Interviewer: The target is a plasmid stabilization protein from Roseateles: MKVCLHVEAQSDLLSIRKYIAARNQRRASSFVRELLDKIEGLAQMGDSFPVIARYARSGLRRRIHGNYQIIYRVFEEENTVDVLYVLHTSRDNVAFLAAWE

The starting nanobody, numbered sequentially along its chain, is: EVQLVESGGGLVQPGGSLRLSCAASGFTIHSYALSWVRQAPGKGLEWIGRIFAHNITIYNPSLKSLVTISRDNSKNTLYLQMNSLRAEDTATYYCAKDKDDFTFVKNWVDEIDYWGQGTTVTVSS

This is the structural model for those sequences.
Amino acid sequence: MKVCLHVEAQSDLLSIRKYIAARNQRRASSFVRELLDKIEGLAQMGDSFPVIARYARSGLRRRIHGNYQIIYRVFEEENTVDVLYVLHTSRDNVAFLAAWE
Amino acid sequence: EVQLVESGGGLVQPGGSLRLSCAASGFTIHSYALSWVRQAPGKGLEWIGRIFAHNITIYNPSLKSLVTISRDNSKNTLYLQMNSLRAEDTATYYCAKDKDDFTFVKNWVDEIDYWGQGTTVTVSS
């Protein structure tokens, strides 16, 4: 499978890097690369992580890394994994994902 | 010395498909992010998409359904597959090398350190 980032997910990764860099610049780069490794791994493990119950109709799944969740879905017909968002694991994300219910 | 050489352009009929190639030399393509960009006659640059060192892609949303970016590290070559081509896809197509292996900026052009010469695609009956 091929892994595709949506523009929102790219923007999320930029925000995460900037947020961490304000406190620890060397850790900002290393953490984002860890996230990218987990995202790349979805090419082979896309169905290994849970469907999010609230968004099951859209097929949204998440993979947790640190205090962040990688929100993605699998398009079997296109042989792709689409990464939609990378969000902090806080509950404030429910309103953000409302369009996917 | 860094060089990027595009090829595979030419005349194609509407609805057709075409694969462009970008042969890289002077650097290893798996170590950097790489982009495809196009310029229609009389228009500005339009970013098509980018492939990162981790083989993760990102596309211009308006073109995502029409294009696929890939690379072959053993041939040090970047590819752009275009399908369902229309007259408005007539342009010069460029490959470009980023300064780094992963780039998160809104102004994508500022992260490019090398450009190819371009290859021209004409979509016409």

Designer: All structures and effects on binding here are computed predictions, not measurements.

Interviewer: If we make F104I in the binder, do we lose affinity?

Designer: No, predicted affinity is about the same. In CDR3, Phe104 rests against the target's helical Gln10, Leu13 and Leu14. Isoleucine keeps Gln10 and Leu14, suggesting the ring is dispensable. The starting design remains our reference, the best so far.

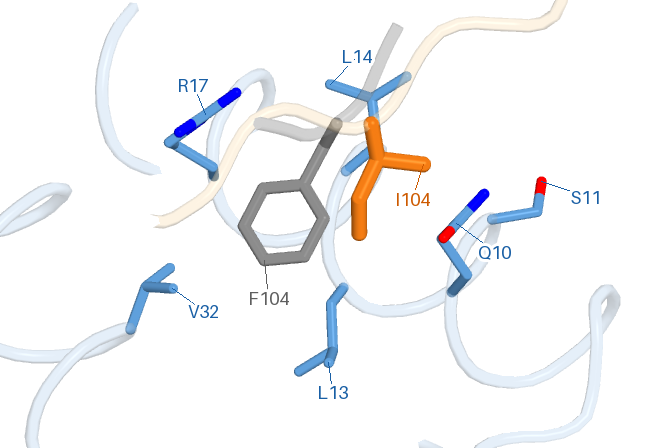
F104I, with the old side chain gray, the new one orange, and target residues including Gln10, Leu13 and Leu14 blue. In every panel, a dashed line is a polar contact in that particular model; the text counts only contacts that most of the models share.

Interviewer: I need a binder at least as good as the reference. Does I56T clear that bar?

Designer: No, it is predicted to fall short. In CDR2, Ile56 nestles among target Val3, Leu5, Leu36, Ile39 and Glu40. Threonine yields no reliable pose, perhaps because it is too small and polar for this largely hydrophobic pocket.

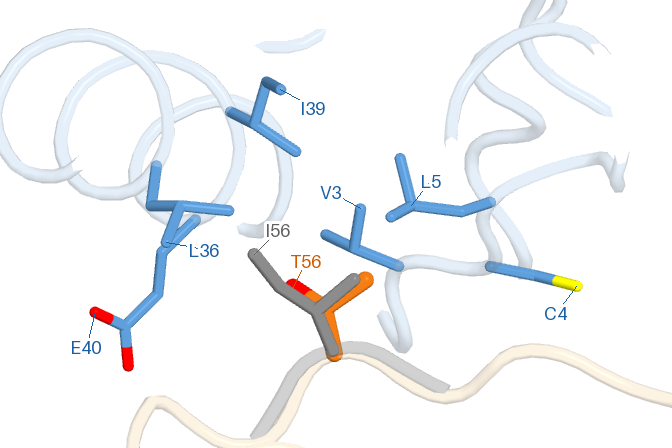
I56T overlaid on the reference pose, near target Leu5, Leu36 and Ile39.

Interviewer: I58V would impair recognition of the target. True?

Designer: Not true; modelled recognition improves, and this variant becomes the reference. Both side chains at this CDR2 position touch target Leu5, Val7 and Gln10, so the contacts don't explain the gain.

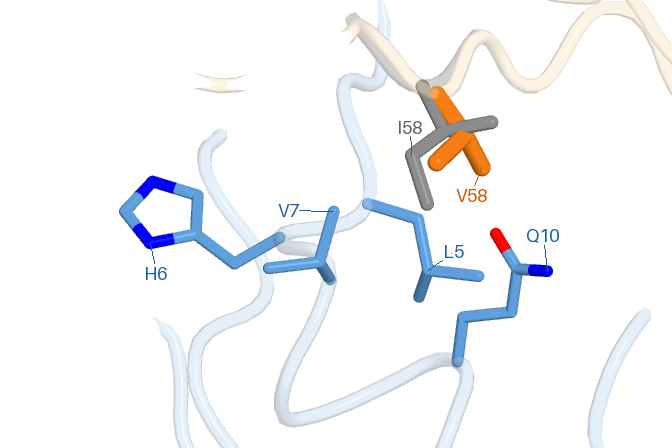
I58V beside target Leu5, Val7 and Gln10.

Interviewer: Is F102N expected to increase affinity?

Designer: No, a decrease is expected. In CDR3, Phe102 lies against the target's helical Val32, Arg33 and Leu36. Asparagine only grazes Arg17 and Leu36, probably leaving that nonpolar surface poorly covered.

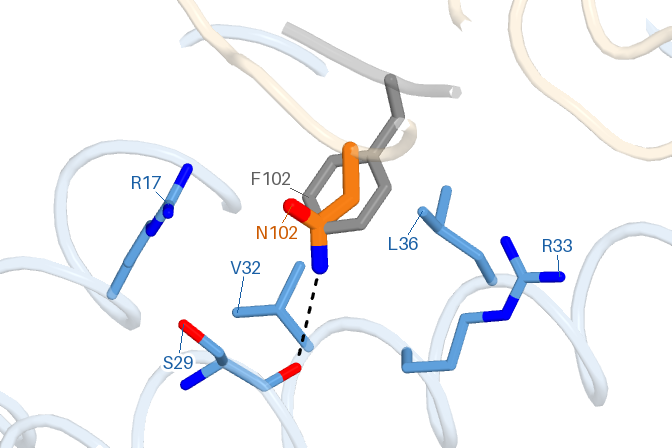
F102N with target Arg17, Val32, Arg33 and Leu36.

Interviewer: Do we lose affinity with F104L?

Designer: No, computed affinity holds roughly steady, and the reference stays. Its Phe104 meets target Gln10, Leu13, Leu14 and Leu36, while leucine meets Leu13, Leu14 and Arg17. One hydrophobic arrangement seems as serviceable as the other.

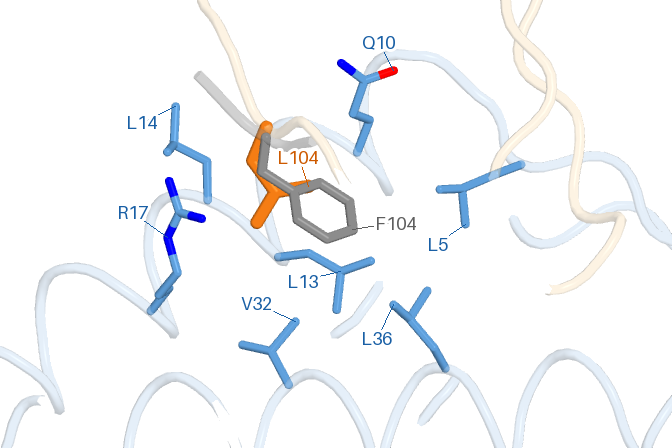
F104L with target Gln10, Leu13, Leu14 and Arg17.

Interviewer: Does H54F at least match the reference?

Designer: No, its predicted binding is weaker. His54 in CDR2 sits against target Leu36, Asp37 and Glu40 and hydrogen-bonds to Asp37. Phenylalanine retains Leu36 and Glu40, but its ring cannot make that bond, which may account for the decline.

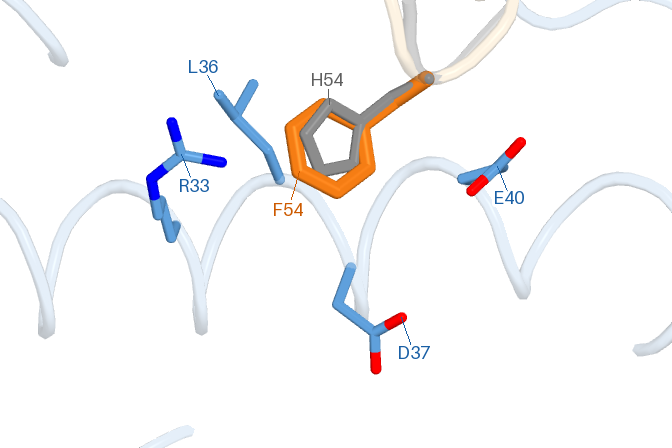
H54F beside target Leu36, Asp37 and Glu40.

Interviewer: With Val58 now in the binder, I56T would impair recognition. True?

Designer: True, and the predicted loss is large. Ile56 still fills the pocket between the target's strand residues Val3 and Leu5 and helical Leu36, Ile39 and Glu40. With threonine, the binder again cannot be placed confidently.

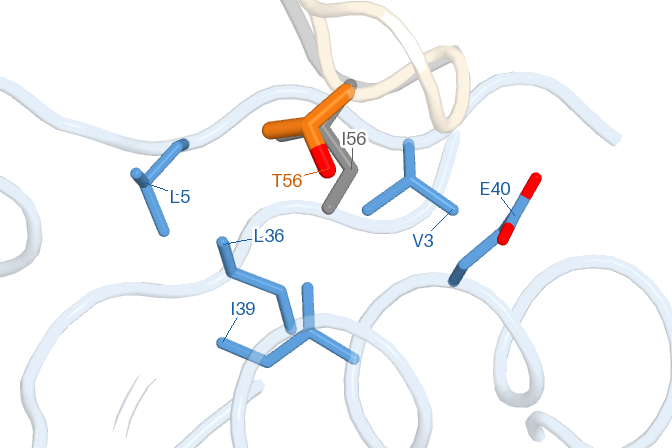
I56T laid onto the reference pose, among target Val3, Leu5, Leu36 and Ile39.

Interviewer: Should we expect higher affinity from F102T?

Designer: No, we should expect lower affinity. Where Phe102 covers target Val32, Arg33 and Leu36, threonine merely brushes Leu36. Like asparagine, it seems too short and polar to replace the ring.

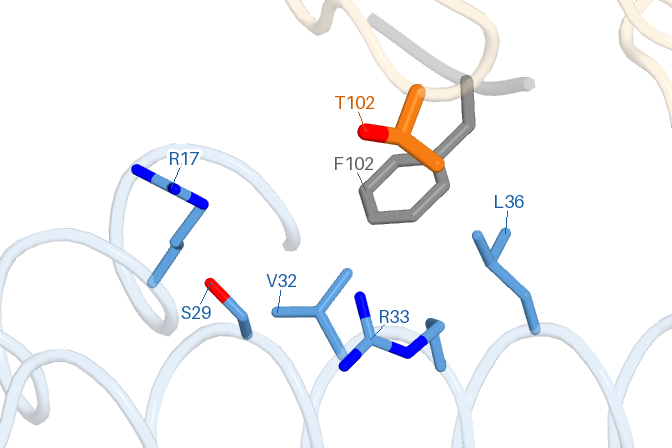
F102T near target Val32, Arg33 and Leu36.

Interviewer: If we make V58L, does affinity fall?

Designer: Yes, predicted affinity falls. Leucine keeps valine's contacts with target Val7 and Gln10 but trades Leu5 for His6. Since valine also beats isoleucine, the site may prefer a compact side chain branched near the backbone.

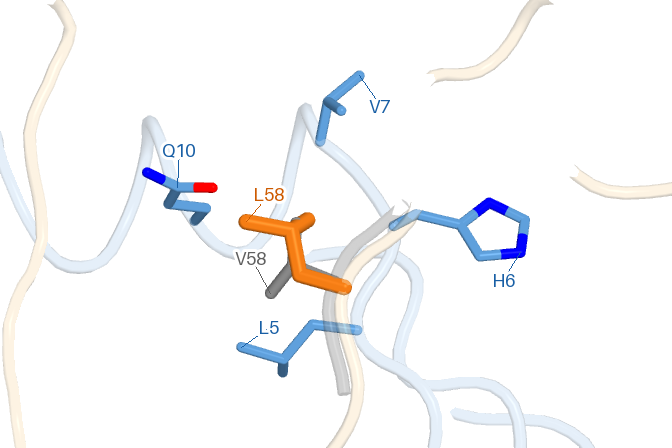
V58L with target Leu5, His6, Val7 and Gln10.

Interviewer: Is T57I+Y59F at least as good as the reference?

Designer: No, this CDR2 pair is predicted to fall short. Ile57 preserves Thr57's backbone pairing with target Val3 and Leu5 and adds contact with Lys2, but loses a further hydrogen bond to Val3's backbone. Binder Ile56 also loses Val3, while either ring at 59 touches target Cys4. The missing threonine hydroxyl may matter, but neither change is isolated.

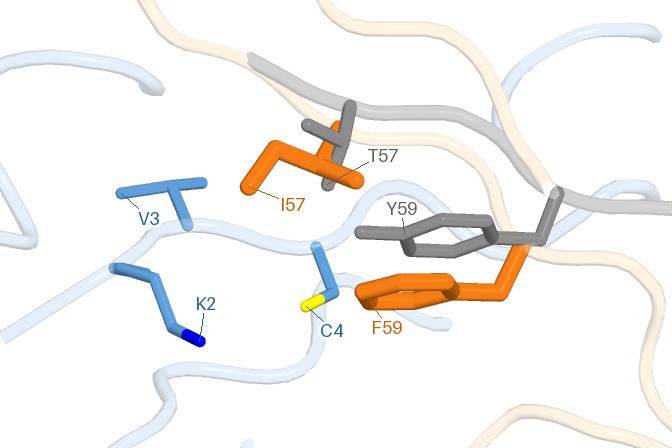
T57I+Y59F alongside target Lys2, Val3 and Cys4.

Interviewer: I56F would impair recognition. True?

Designer: True, modelled recognition suffers greatly. Isoleucine's fit around target Leu5, Leu36 and Ile39 gives way to an uncertain pose. Hydrophobicity alone appears insufficient, and the ring is probably too bulky.

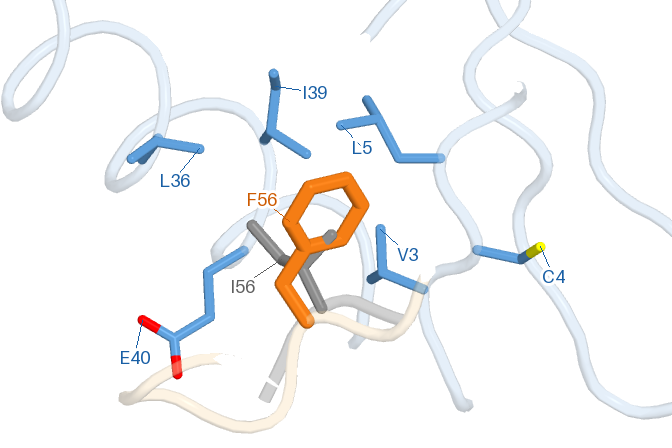
I56F superimposed on the reference pose, near target Leu5, Leu36 and Ile39.

Interviewer: Is F52M expected to raise affinity?

Designer: No, little difference is expected, so the reference keeps Phe52. This CDR2 residue only skims target Leu5, and methionine skims Leu5 and Gln10. Neither appears to contribute much in this setting.

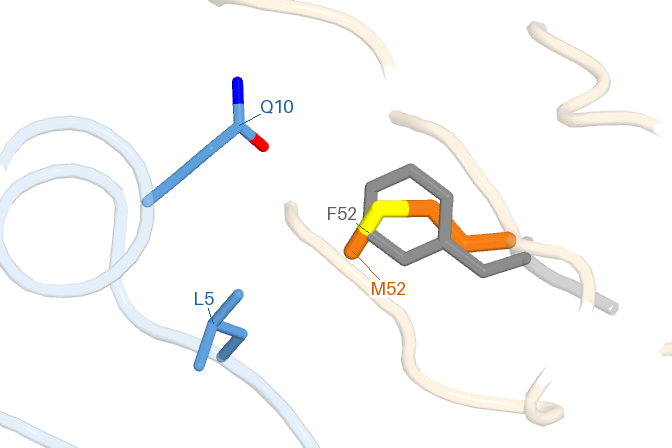
F52M near target Leu5 and Gln10.

Interviewer: Does I56H cost us affinity?

Designer: Yes, predicted affinity drops sharply. No dependable pose replaces isoleucine's packing between the target's strand and helix. A polar ring plausibly suits neither the shape nor the chemistry of that pocket.

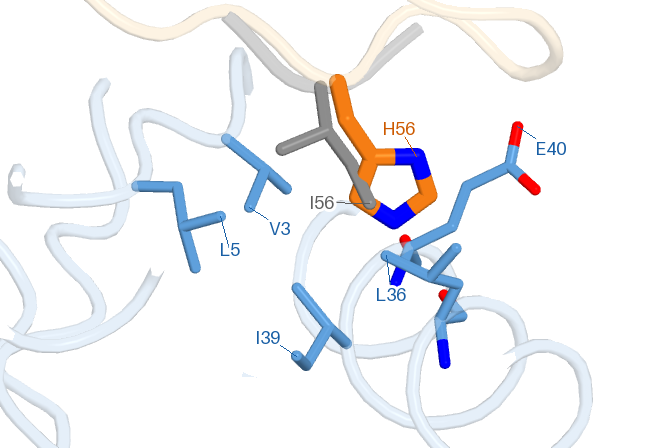
I56H overlaid on the reference pose, among target Val3, Leu5, Leu36 and Ile39.

Interviewer: Does F104L+V105S clear the bar set by the reference?

Designer: Yes, it is predicted to surpass it by far, and both changes enter the reference. Leu104 again keeps target Leu13 and Leu14 while exchanging Gln10 and Leu36 for Arg17. Binder Val105 grazes target Leu14, whereas serine grazes Gln10. Elsewhere, binder Phe52 gains target Leu36, and binder Ile56 loses target Val3.

F104L alone makes little difference, which points to V105S, at least alongside Leu104. Serine might suit an exposed position or help CDR3 settle, but its faint contact doesn't explain the gain.

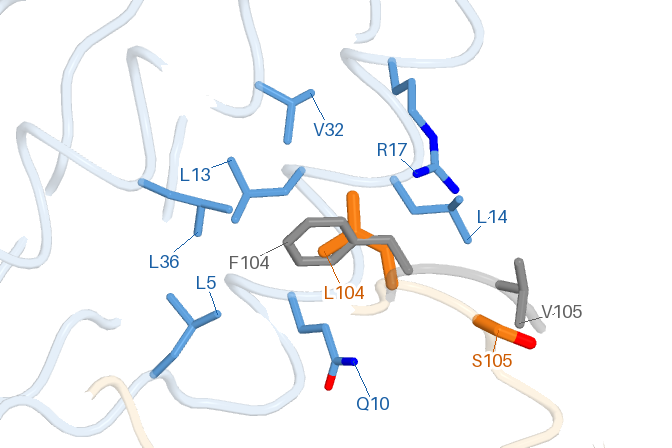
F104L+V105S with target Gln10, Leu13, Leu14, Arg17 and Leu36.

Interviewer: V58D would impair recognition. True?

Designer: True, severe impairment is predicted. Val58 now rests against target Leu5 and Gln10, and aspartate leaves no trustworthy pose. Burying a charge beside that leucine is probably costly.

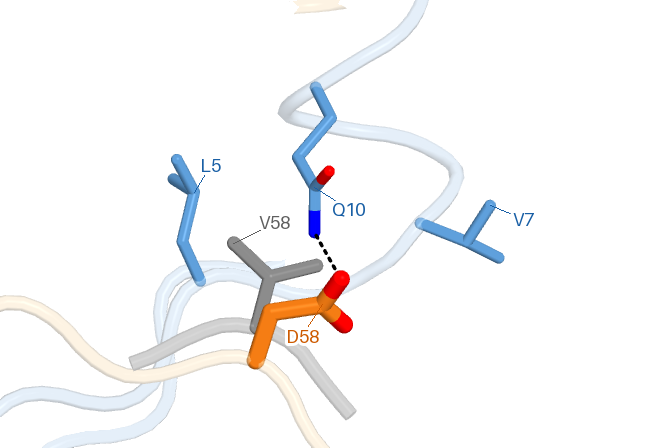
V58D near target Leu5, Val7 and Gln10.

Interviewer: Is N55D+I56V expected to increase affinity?

Designer: No, a large decrease is expected. In CDR2, Asn55 lightly touches target Val3 and Glu40, while aspartate brushes only Val3. Val56 keeps target Leu5, Ile39 and Glu40 and picks up Val3, but loses Leu36. Binder His54 also loses Leu36, though binder Val58 gains target Val7. Repulsion from Glu40 and an underfilled pocket could both contribute.

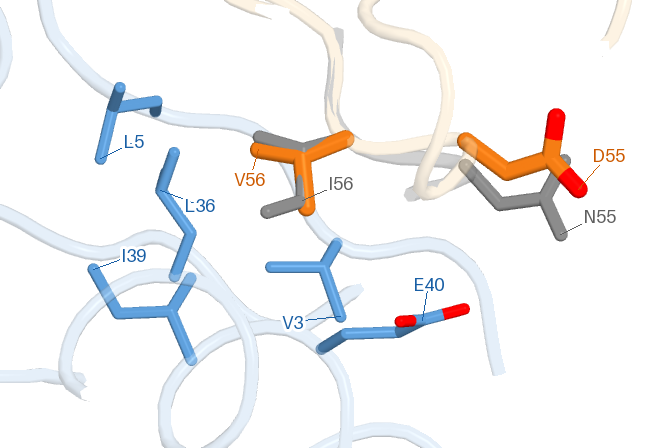
N55D+I56V with target Val3, Leu5, Leu36, Ile39 and Glu40.

Interviewer: If we make N55D+T57V, do we lose affinity?

Designer: Yes, computed affinity falls steeply. Asp55 again loses the light touch on target Glu40. Val57 keeps the backbone pairing and reaches target Lys2, but lacks threonine's extra bond to Val3. Binder Phe52 and His54 both lose target Leu36, and binder Ile56 trades Glu40 for Val3. Both variants containing N55D fare badly, but its share cannot be separated.

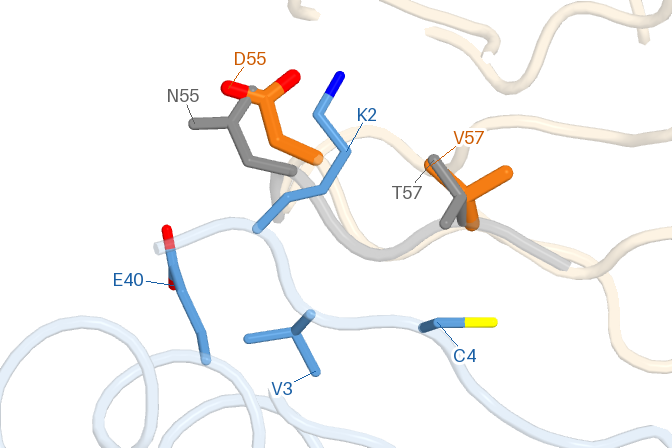
N55D+T57V beside target Lys2, Val3 and Glu40.

Interviewer: I need to match the reference at least. Does H54Y manage that?

Designer: Yes, it is predicted to bind better and becomes the reference. His54 touches target Leu36 and Glu40 and hydrogen-bonds to Asp37. Tyrosine lies against all three and hydrogen-bonds to Arg33 instead. Given phenylalanine's decline, a ring with a polar group seems to suit this charged stretch of helix.

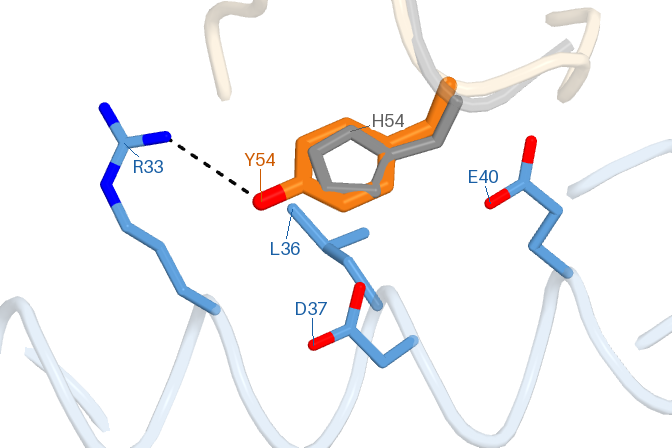
H54Y with target Arg33, Leu36, Asp37 and Glu40.

Interviewer: Which design is best overall?

Designer: The one carrying H54Y+I58V+F104L+V105S, predicted to bind far better than the start, with a confidently modelled interface: EVQLVESGGGLVQPGGSLRLSCAASGFTIHSYALSWVRQAPGKGLEWIGRIFAYNITVYNPSLKSLVTISRDNSKNTLYLQMNSLRAEDTATYYCAKDKDDFTLSKNWVDEIDYWGQGTTVTVSS

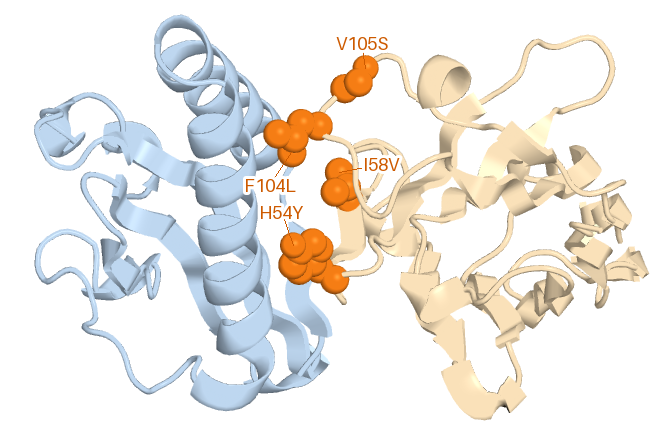
The whole final complex, with the target pale blue, the binder pale orange and side chains differing from the start as orange spheres.

Interviewer: What does this target want from a binder?

Designer: The predictions favor a CDR2 that pairs with the target's strand and fills the neighboring hydrophobic pocket. That means isoleucine at 56, compact valine at 58 and a hydrogen-bonding ring at 54, preferably tyrosine. Asn55 and Thr57 seem worth keeping, though that evidence comes from paired changes.

In CDR3, they favor phenylalanine at 102, a hydrophobic side chain at 104, and serine at 105 alongside Leu104. Binder Asp101 and Lys64 form modelled salt bridges with target Arg33 and Asp82, respectively, but no variant tests them.

They argue against polar or bulky residues at 56, leucine or aspartate at 58, a purely nonpolar ring at 54, and small polar residues at 102.